Side-chain swaps in an antibody against a SUF system Fe-S cluster assembly protein

The target was a SUF system Fe-S cluster assembly protein from Gammaproteobacteria: MSRLVEVVKSLLPGQGKRRAPSRDQLIEALRTVHDPEIPVNIYDLGLIYRLEVDDQGRVEIDMTLTAPACPVAGTLPHEVGRVIDAVPGVEDAVIHLVWSPPWSKERMSEEAQMKLGLL

The starting binder was an antibody Fv, with heavy and light variable domains: VH: EVQLVQSGAEVKKPGESLKISCKGSGYTFTDHGIGWVRQMPGKGLEWMGVIYPGDSETRYSPSFQGQVTISADKSISTAYLQWSSLKASDTAMYYCARLSGRPGVYRYDNSLDVWGKGTTVTVSS VL: QSVLTQPPSASGTPGQRVTISCSGSSSNIGYDAVYWYQQLPGTAPKLFIYRNRKRPSGVPDRFSGSKSGTSASLAISGLRSEDEADYYCAAWDFSTENAVFGTGTKVTVL

Here is the predicted structure of the unmutated complex.
Amino acid sequence: MSRLVEVVKSLLPGQGKRRAPSRDQLIEALRTVHDPEIPVNIYDLGLIYRLEVDDQGRVEIDMTLTAPACPVAGTLPHEVGRVIDAVPGVEDAVIHLVWSPPWSKERMSEEAQMKLGLL
Amino acid sequence: EVQLVQSGAEVKKPGESLKISCKGSGYTFTDHGIGWVRQMPGKGLEWMGVIYPGDSETRYSPSFQGQVTISADKSISTAYLQWSSLKASDTAMYYCARLSGRPGVYRYDNSLDVWGKGTTVTVSS
Amino acid sequence: QSVLTQPPSASGTPGQRVTISCSGSSSNIGYDAVYWYQQLPGTAPKLFIYRNRKRPSGVPDRFSGSKSGTSASLAISGLRSEDEADYYCAAWDFSTENAVFGTGTKVTVL
């Protein structure tokens, strides 16, 4: 019996615990957040360096910005946290703003680079 | 145990200067902001501003900009609130509190998770 | 300065449910998480609810929070005499980059 099955059994009947979100649900949420200067969502822009979620719904994200002097340095990570917290099954979300390695255009998805005419 | 220890009560006259303190312990002082909150007698809580001791960045509520100075000395894990010239209307309880959010770490949580016991300031002639 | 609006008082008898409203704007509650603080007479405030509905360790589960649009609510079920206190909502206001508190609600246990 897996540990997940034991947890589910302890919550039945009439007691439902939300399932932890899938990685794909978190990615779709991140795709709703856009950079104010580059018309690409932050996930496809390559601003997300690490995305982890555990079976308790605790999410950890390492993200960066396109430049250290970006005027949204205080607001974009906060918006990420708000969007992730709204995903069903998220218990907690921690967003780390990191500057190493520095972001570059090569971190964008190939599709995004093609749309912007960089390939 | 995370604690904020505030300096003792103050009785002052109008026109005098004052600097009150808030010492943090049980955590890395430079990892968190310290906010200041005023509570006038019989009134609610008012946000005054915040300092992030790691880089000394300060942010004042518009109502308190130019009225007080918020500072910190990270070598002794202490934040300060000071007046250059007290008024009778400065009579209040002053709390310091720690912000749960860290510089460079965002949790969608900017709560005041640890509070000092407060410093009573009485300004009267 | 912006303030979040709360009713000045609320009351109930032991065992009842009491709710406290908190009204803000798109720049605070409509943008950010809501927090609730309990202040017992003569003491410092204590965090009771964060991220709209989460309770810190040690806060009874009879306290619950919710948020909708630019408004929030704190509910106290199974009201007890020790719940008699002032309750403040709070949020971060992105337009000023500062916290904003509610006007406070005195809860009385009859």
């Amino acid at each position: 019996m897996s540990r997940l099955v034991e947890v589910v059994k302890s919550l039945l009947p009439g007691q439902g615990k939300r399932r932890a979100p899938s990685r794909d649900q978190l990615i779709e949420a991140l795709r709703t957040v856009h950079d104010p200067e580059i018309p690409v969502n932050i996930y496809d822009l390559g601003l997300i360096y690490r995305l982890e979620v555990d079976d308790q719904g605790r999410v950890e994200i390492d993200m960066t910005l396109t430049a250290p002097a970006c005027p949204v340095a205080g607001t974009l990570p906060h918006e990420v946290g708000r969007v992730i917290d709204a995903v069903p099954g998220v218990e907690d979300a921690v967003i780390h703003l990191v500057w190493s390695p520095p972001w570059s255009k090569e971190r964008m998805s190939e599709e995004a680079q093609m749309k912007l005419g960089l390939l | 145990e995370v604690q904020l220890v505030q300096s003792g009560a103050e009785v002052k006259k109008p026109g005098e200067s004052l600097k009150i303190s808030c010492k943090g312990s049980g955590y890395t002082f430079t990892d968190h902001g310290i906010g200041w909150v005023r509570q006038m007698p019989g009134k609610g809580l008012e946000w005054m501003g915040v300092i992030y001791p790691g880089d000394s960045e300060t942010r004042y509520s518009p109502s308190f900009q130019g009225q007080v100075t918020i500072s910190a000395d990270k070598s002794i894990s202490t934040a300060y609130l000071q007046w250059s010239s007290l008024k009778a209307s400065d009579t209040a309880m002053y709390y310091c509190a720690r912000l749960s959010g860290r510089p460079g770490v965002y949790r969608y949580d900017n709560s005041l998770d640890v509070w000092g016991k407060g410093t009573t300031v009485t300004v009267s002639s | 300065q912006s303030v979040l609006t709360q009713p000045p008082s609320a009351s109930g008898t032991p065992g009842q449910r009491v709710t406290i409203s908190c009204s803000g704007s798109s720049s605070n509650i409509g943008y950010d998480a809501v927090y609730w603080y309990q202040q017992l007479p003569g003491t410092a405030p204590k965090l009771f609810i964060y991220r709209n509905r989460k309770r810190p360790s040690g806060v009874p589960d009879r306290f619950s929070g919710s948020k909708s649009g630019t408004s929030a609510s704190l509910a106290i079920s199974g009201l007890r005499s020790e719940d008699e206190a002032d309750y403040y909502c709070a949020a971060w206001d992105f337009s000023t980059e500062n916290a904003v508190f509610g006007t406070g609600t005195k809860v009385t246990v009859l």

The site considered here comprised the target's loop around Pro71 and Val72, a helical face from Pro77 to Asp85, and Val90 and Glu91 leading into a strand from Asp92 to Leu97. All structures and binding effects were computed, and none was measured. Numbering ran sequentially along each chain, and antibody residues are marked heavy or light. The starting design, the first incumbent, could not be placed reliably on the target.

The first candidate, heavy Y106V in CDR-H3, was predicted to bind more weakly than the start. A small branched side chain replaced an aromatic ring, but neither version had a dependable pose from which to read contacts.

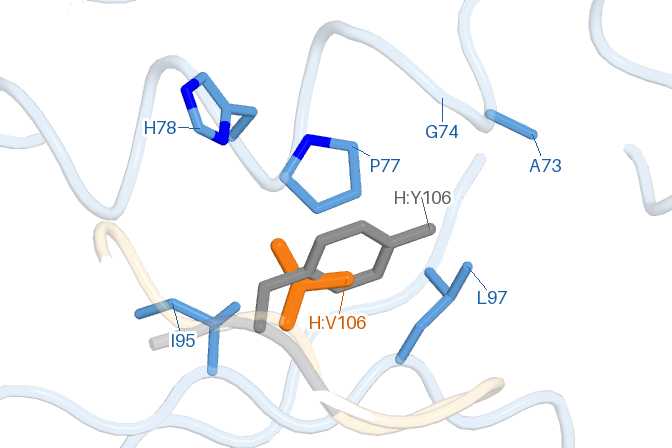
Heavy Y106V is shown with target Pro77, His78, Ile95 and Leu97, the old side chain in gray, the new in orange and the target in blue. These views use one predicted model apiece and draw its polar contacts as dashes; only those that persist from model to model count as bonds in the text.

Heavy G104H with light Y31N/R51Q was expected to reduce affinity. It added bulk to CDR-H3, took a ring from CDR-L1 and removed a charge from CDR-L2. The placement remained uncertain, and no single swap could be blamed.

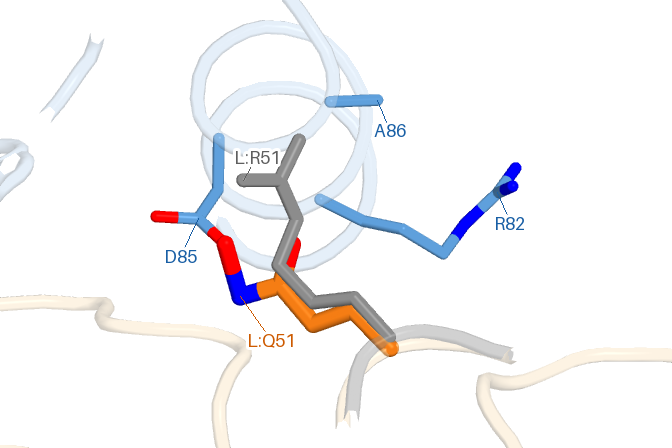
Light R51Q is shown with target Arg82, Asp85 and Ala86, the old binder overlaid on the new pose.

Heavy R107L also gave weaker predicted binding. This CDR-H3 position lost its positive charge, though without a settled pose no lost partner could be identified.

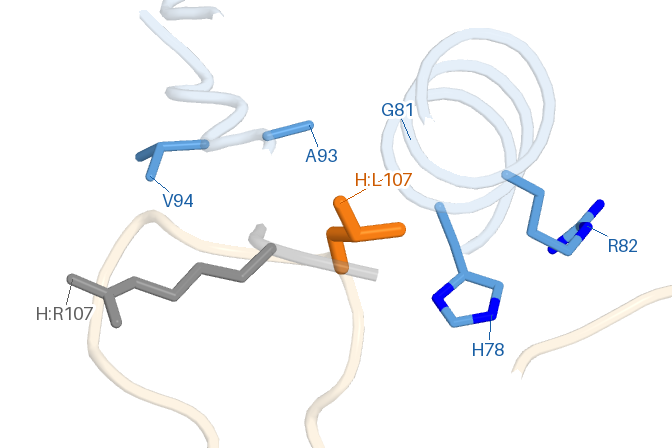
Heavy R107L appears with target His78, Arg82, Ala93 and Val94.

Heavy Y106T was expected to lower affinity, and the pose stayed unresolved. Threonine retained a hydroxyl, which suggested that this group could not stand in for the whole tyrosine.

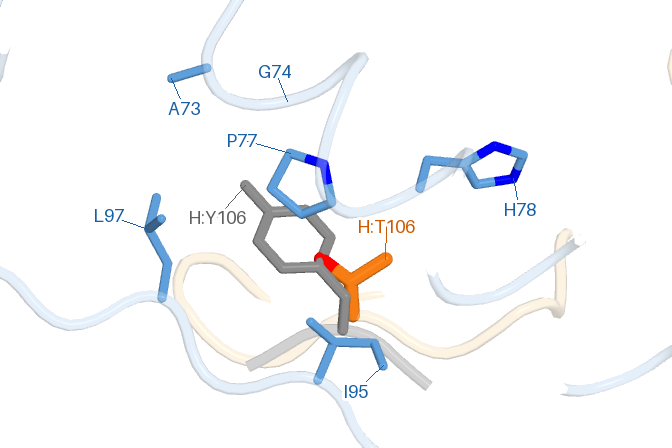
Heavy Y106T is drawn with target Pro77, His78, Ile95 and Leu97.

For light R51F, the prediction was weaker binding. A hydrophobic ring replaced a flexible cation, with no trustworthy interface to explain the cost.

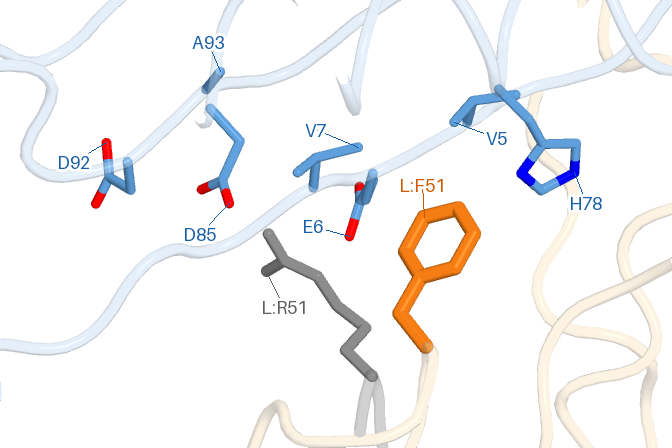
Light R51F appears with target residues including His78, Asp85 and Asp92.

Heavy Y106R was predicted to bind more weakly, again without a reliable placement. Valine, threonine and arginine had all fallen short of tyrosine, hinting at a preference for an aromatic ring.

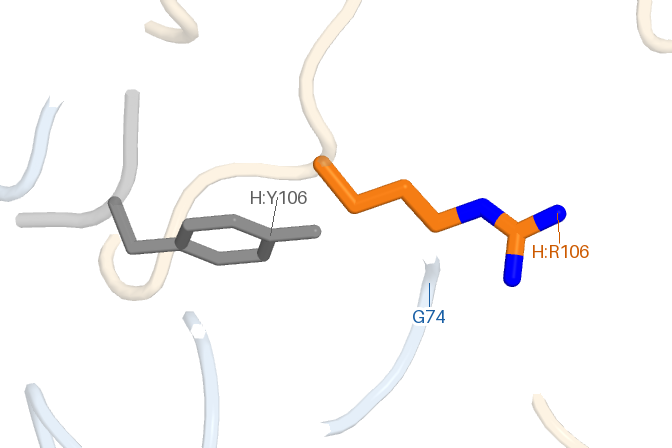
Heavy Y106R is shown with target Gly74, the old binder overlaid on the new pose.

Light R51N was expected to reduce affinity. Contacts remained uncertain, but since neither a short amide nor a ring had matched arginine, its charge or reach may have mattered.

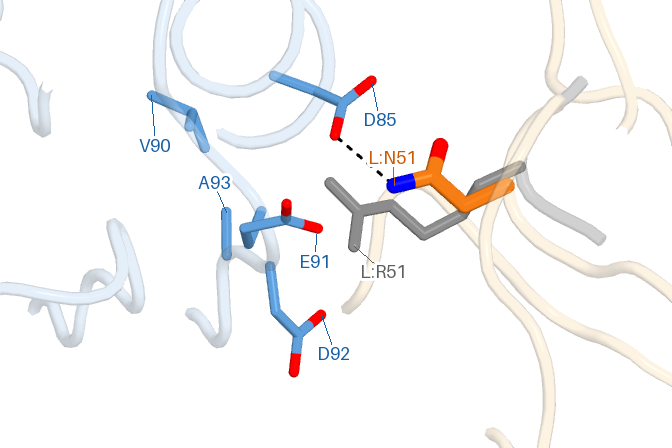
Light R51N is drawn with target Asp85, Glu91 and Asp92.

Heavy Y108F in CDR-H3 weakened predicted binding, leaving the start as the incumbent. Only a hydroxyl was removed, and the unsettled pose could not show why it counted.

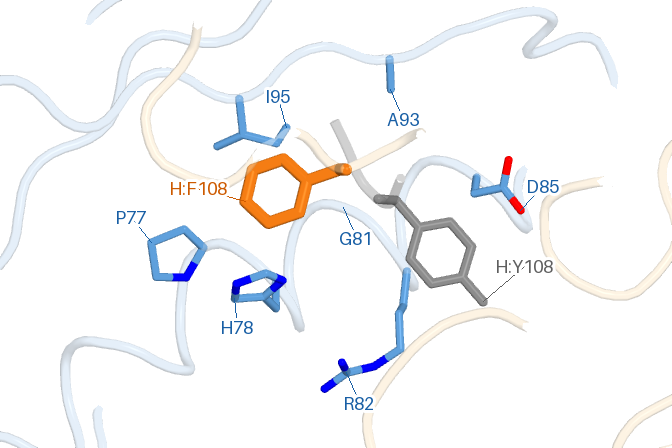
Heavy Y108F appears with target His78, Gly81, Arg82 and Asp85.

Heavy D55Y in CDR-H2 was predicted to bind far more tightly and became the incumbent. The antibody now took a well-defined position, with the new tyrosine lying against target Pro71 and Val72. These nonpolar side chains probably suited a broad ring better than a carboxylate, which is costly to withdraw from water.

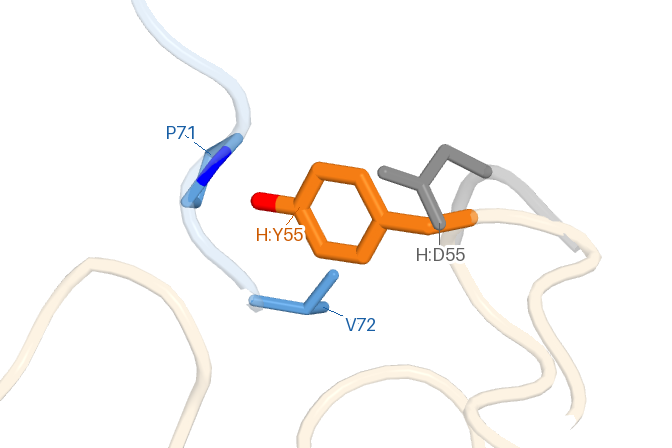
Heavy D55Y is shown with target Pro71 and Val72.

Added to that design, heavy H32Y/P103I/Y106F was expected to enhance affinity, and all three swaps were carried forward. Heavy position 32, in CDR-H1, had no lasting contact before or after, while heavy Ile103 took over the proline's contacts with target Pro71 and Val72. Heavy Phe106 lost the tyrosine's hydrogen bond to the target Pro71 backbone and its packing against Gly74 and His78. It still met target Pro77 and Leu97 and kept a main-chain hydrogen bond with Ile95.

Elsewhere, heavy Glu57 reached target Cys70, heavy Tyr108 met target His78, and light Tyr31 gained a hydrogen bond to target Arg82. The benefit could not be assigned to any one swap.

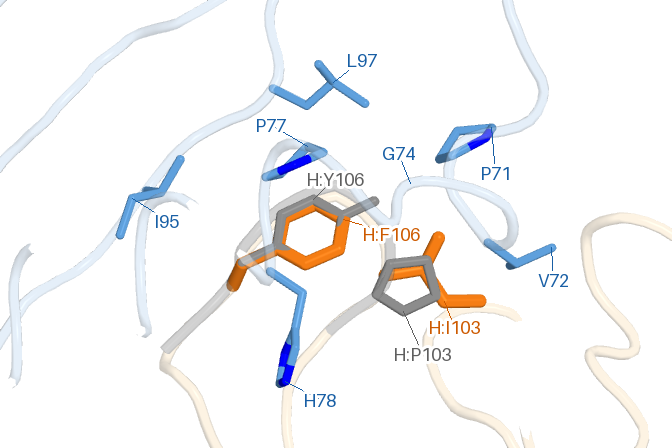
Heavy P103I/Y106F is drawn with target Pro71, Val72, Pro77, Ile95 and Leu97.

Heavy D109S in CDR-H3 was predicted to bind more weakly than this new incumbent. The aspartate had only grazed target His78, and serine made no persistent contact. Although heavy Phe106 gained packing against target Ile95, heavy Tyr108 lost target His78 and Gly81, and light Tyr31 lost its hydrogen bond to target Arg82. The cost may therefore have been indirect.

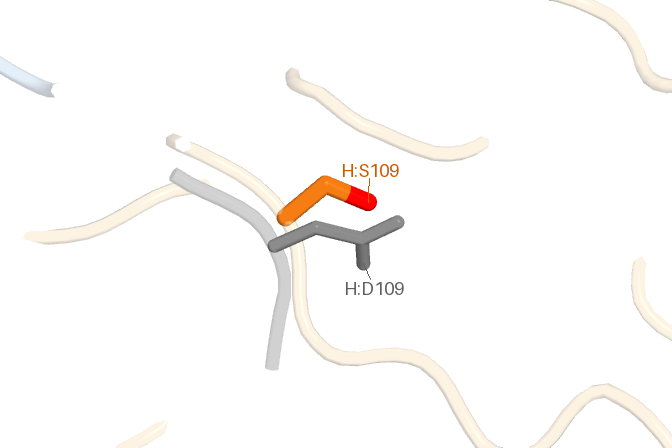
Heavy D109S is shown with no target residue near enough to draw.

Heavy D109Y was expected to enhance affinity and became the incumbent. A glancing contact with target His78 gave way to an equally faint one with Asp92. Heavy Phe106 picked up target His78, while heavy Glu57 lost target Cys70 and heavy Tyr108 lost target His78 and Gly81. These contacts did not readily explain the gain, nor did charge removal alone, since serine had removed the same charge.

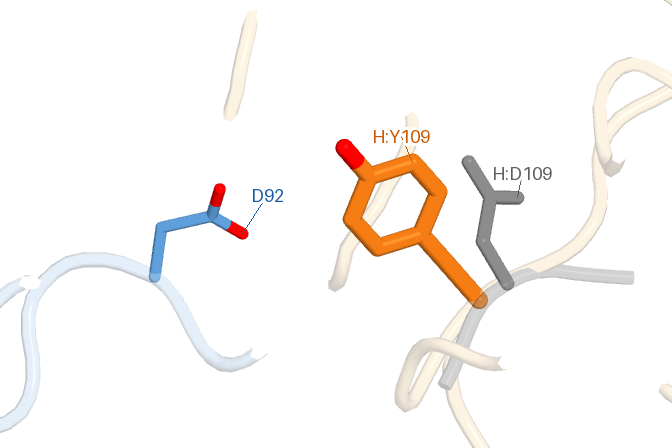
Heavy D109Y appears with target Asp92.

With heavy R59G/G104R/Y109F, predicted binding was far weaker, and the pose became unreliable. In the incumbent, heavy Arg59 had no regular partner and heavy Tyr109 merely brushed target Asp92, but heavy Gly104 formed a main-chain hydrogen bond with target Leu97. Arginine might have crowded that close approach, although the swap was never tested alone.

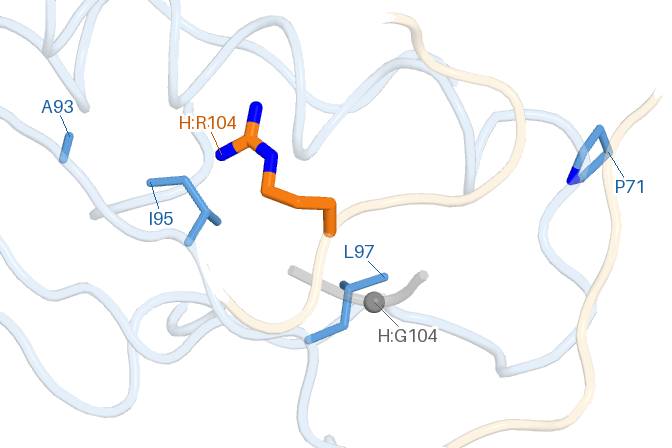
Heavy G104R is drawn with target Pro71, Ala93, Ile95 and Leu97.

Heavy R59Y in CDR-H2 left expected affinity essentially unchanged and was not kept. Where arginine had made no stable contact, tyrosine skimmed target Val72 and Ala73, apparently too lightly to matter.

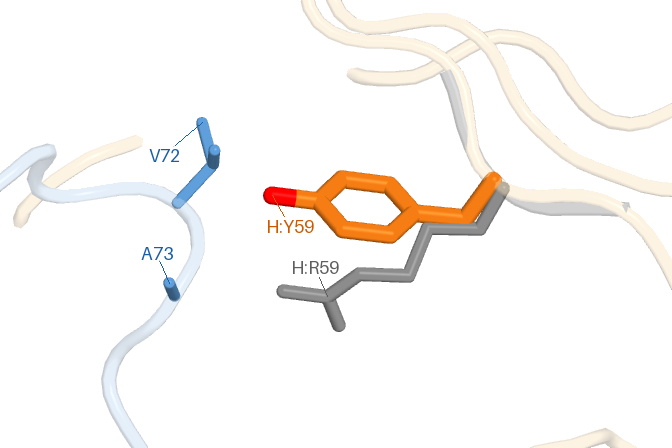
Heavy R59Y is shown with target Val72 and Ala73.

Heavy Y52L/Y108L with light R51K was expected to reduce affinity sharply, and the antibody could no longer be placed with confidence. Heavy Tyr52 had rested against target Val72, and heavy Tyr108 against target Arg82 and Asp85. Light Arg51 had formed a salt bridge with target Asp85 and a hydrogen bond to the Glu91 backbone. Leucine lacks tyrosine's flat face, and lysine lacks the forked end that helps arginine engage two partners, so any of the swaps could have contributed.

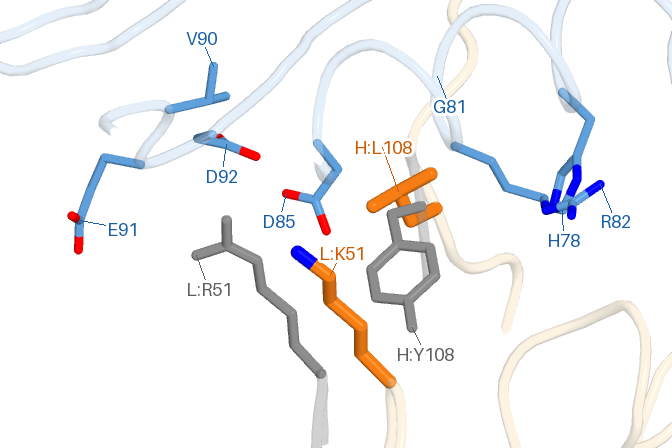
Heavy Y108L and light R51K appear with target Arg82, Asp85 and Glu91.

Light Y31H was predicted to bind about as tightly as the incumbent, which stayed in place. Like tyrosine, histidine hydrogen-bonded to target Glu79 and Arg82 and lay against Arg82, suggesting that either polar ring could serve. Heavy Glu57 also regained contact with target Cys70.

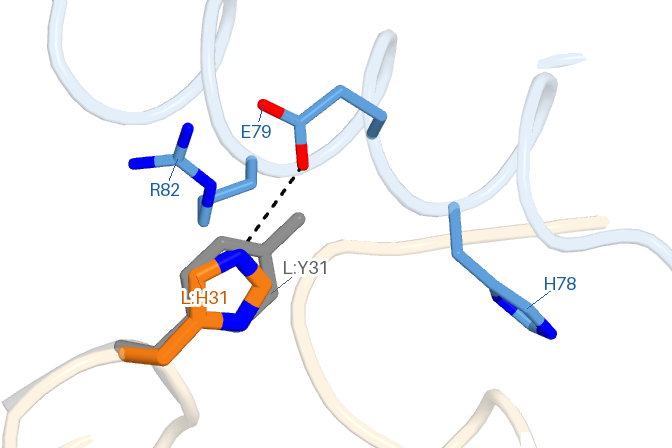
Light Y31H is drawn with target His78, Glu79 and Arg82.

The best design overall carried heavy H32Y/D55Y/P103I/Y106F/D109Y and an unchanged light chain. Its interface was modelled with confidence, and it was predicted to bind far more tightly than the start.

Its sequence was: VH: EVQLVQSGAEVKKPGESLKISCKGSGYTFTDYGIGWVRQMPGKGLEWMGVIYPGYSETRYSPSFQGQVTISADKSISTAYLQWSSLKASDTAMYYCARLSGRIGVFRYYNSLDVWGKGTTVTVSS VL: QSVLTQPPSASGTPGQRVTISCSGSSSNIGYDAVYWYQQLPGTAPKLFIYRNRKRPSGVPDRFSGSKSGTSASLAISGLRSEDEADYYCAAWDFSTENAVFGTGTKVTVL

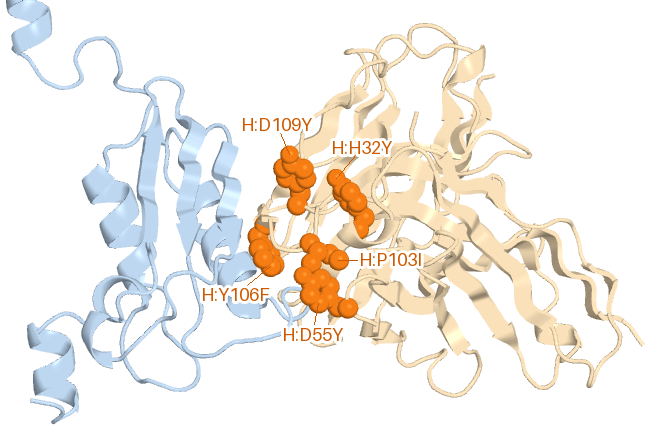
The whole final complex is shown with the target in pale blue, the binder in pale orange and the side chains that differ from the start as orange spheres.

Taken together, the predictions favored nonpolar cover for target Pro71 and Val72, supplied chiefly by heavy Tyr52, Tyr55 and Ile103. Tyrosine in place of aspartate at heavy position 55 was the clearest single gain. Along the target's strand they favored main-chain pairing, heavy Gly104 with target Leu97 and heavy Phe106 with target Ile95, while heavy Val105 lay against target His96. Heavy position 106 appeared to need an aromatic ring spanning helix and strand.

The polar part of the site favored complementary charges: heavy Arg107 with target Asp92, light Arg51 with target Asp85, and light Lys54 with target Glu91. The helix was best served by heavy Tyr108 against target Arg82 and Asp85 and a hydrogen-bonding ring at light position 31, with light Asp32 bonding to target His78. Tyrosine was preferred at heavy position 109, for unclear reasons.

The predictions argued against valine, threonine or arginine at heavy 106, leucine at heavy 107, serine at heavy 109, and replacing heavy Tyr108 or light Arg51. They also discouraged bulk at heavy 104, though that evidence came only from combined swaps.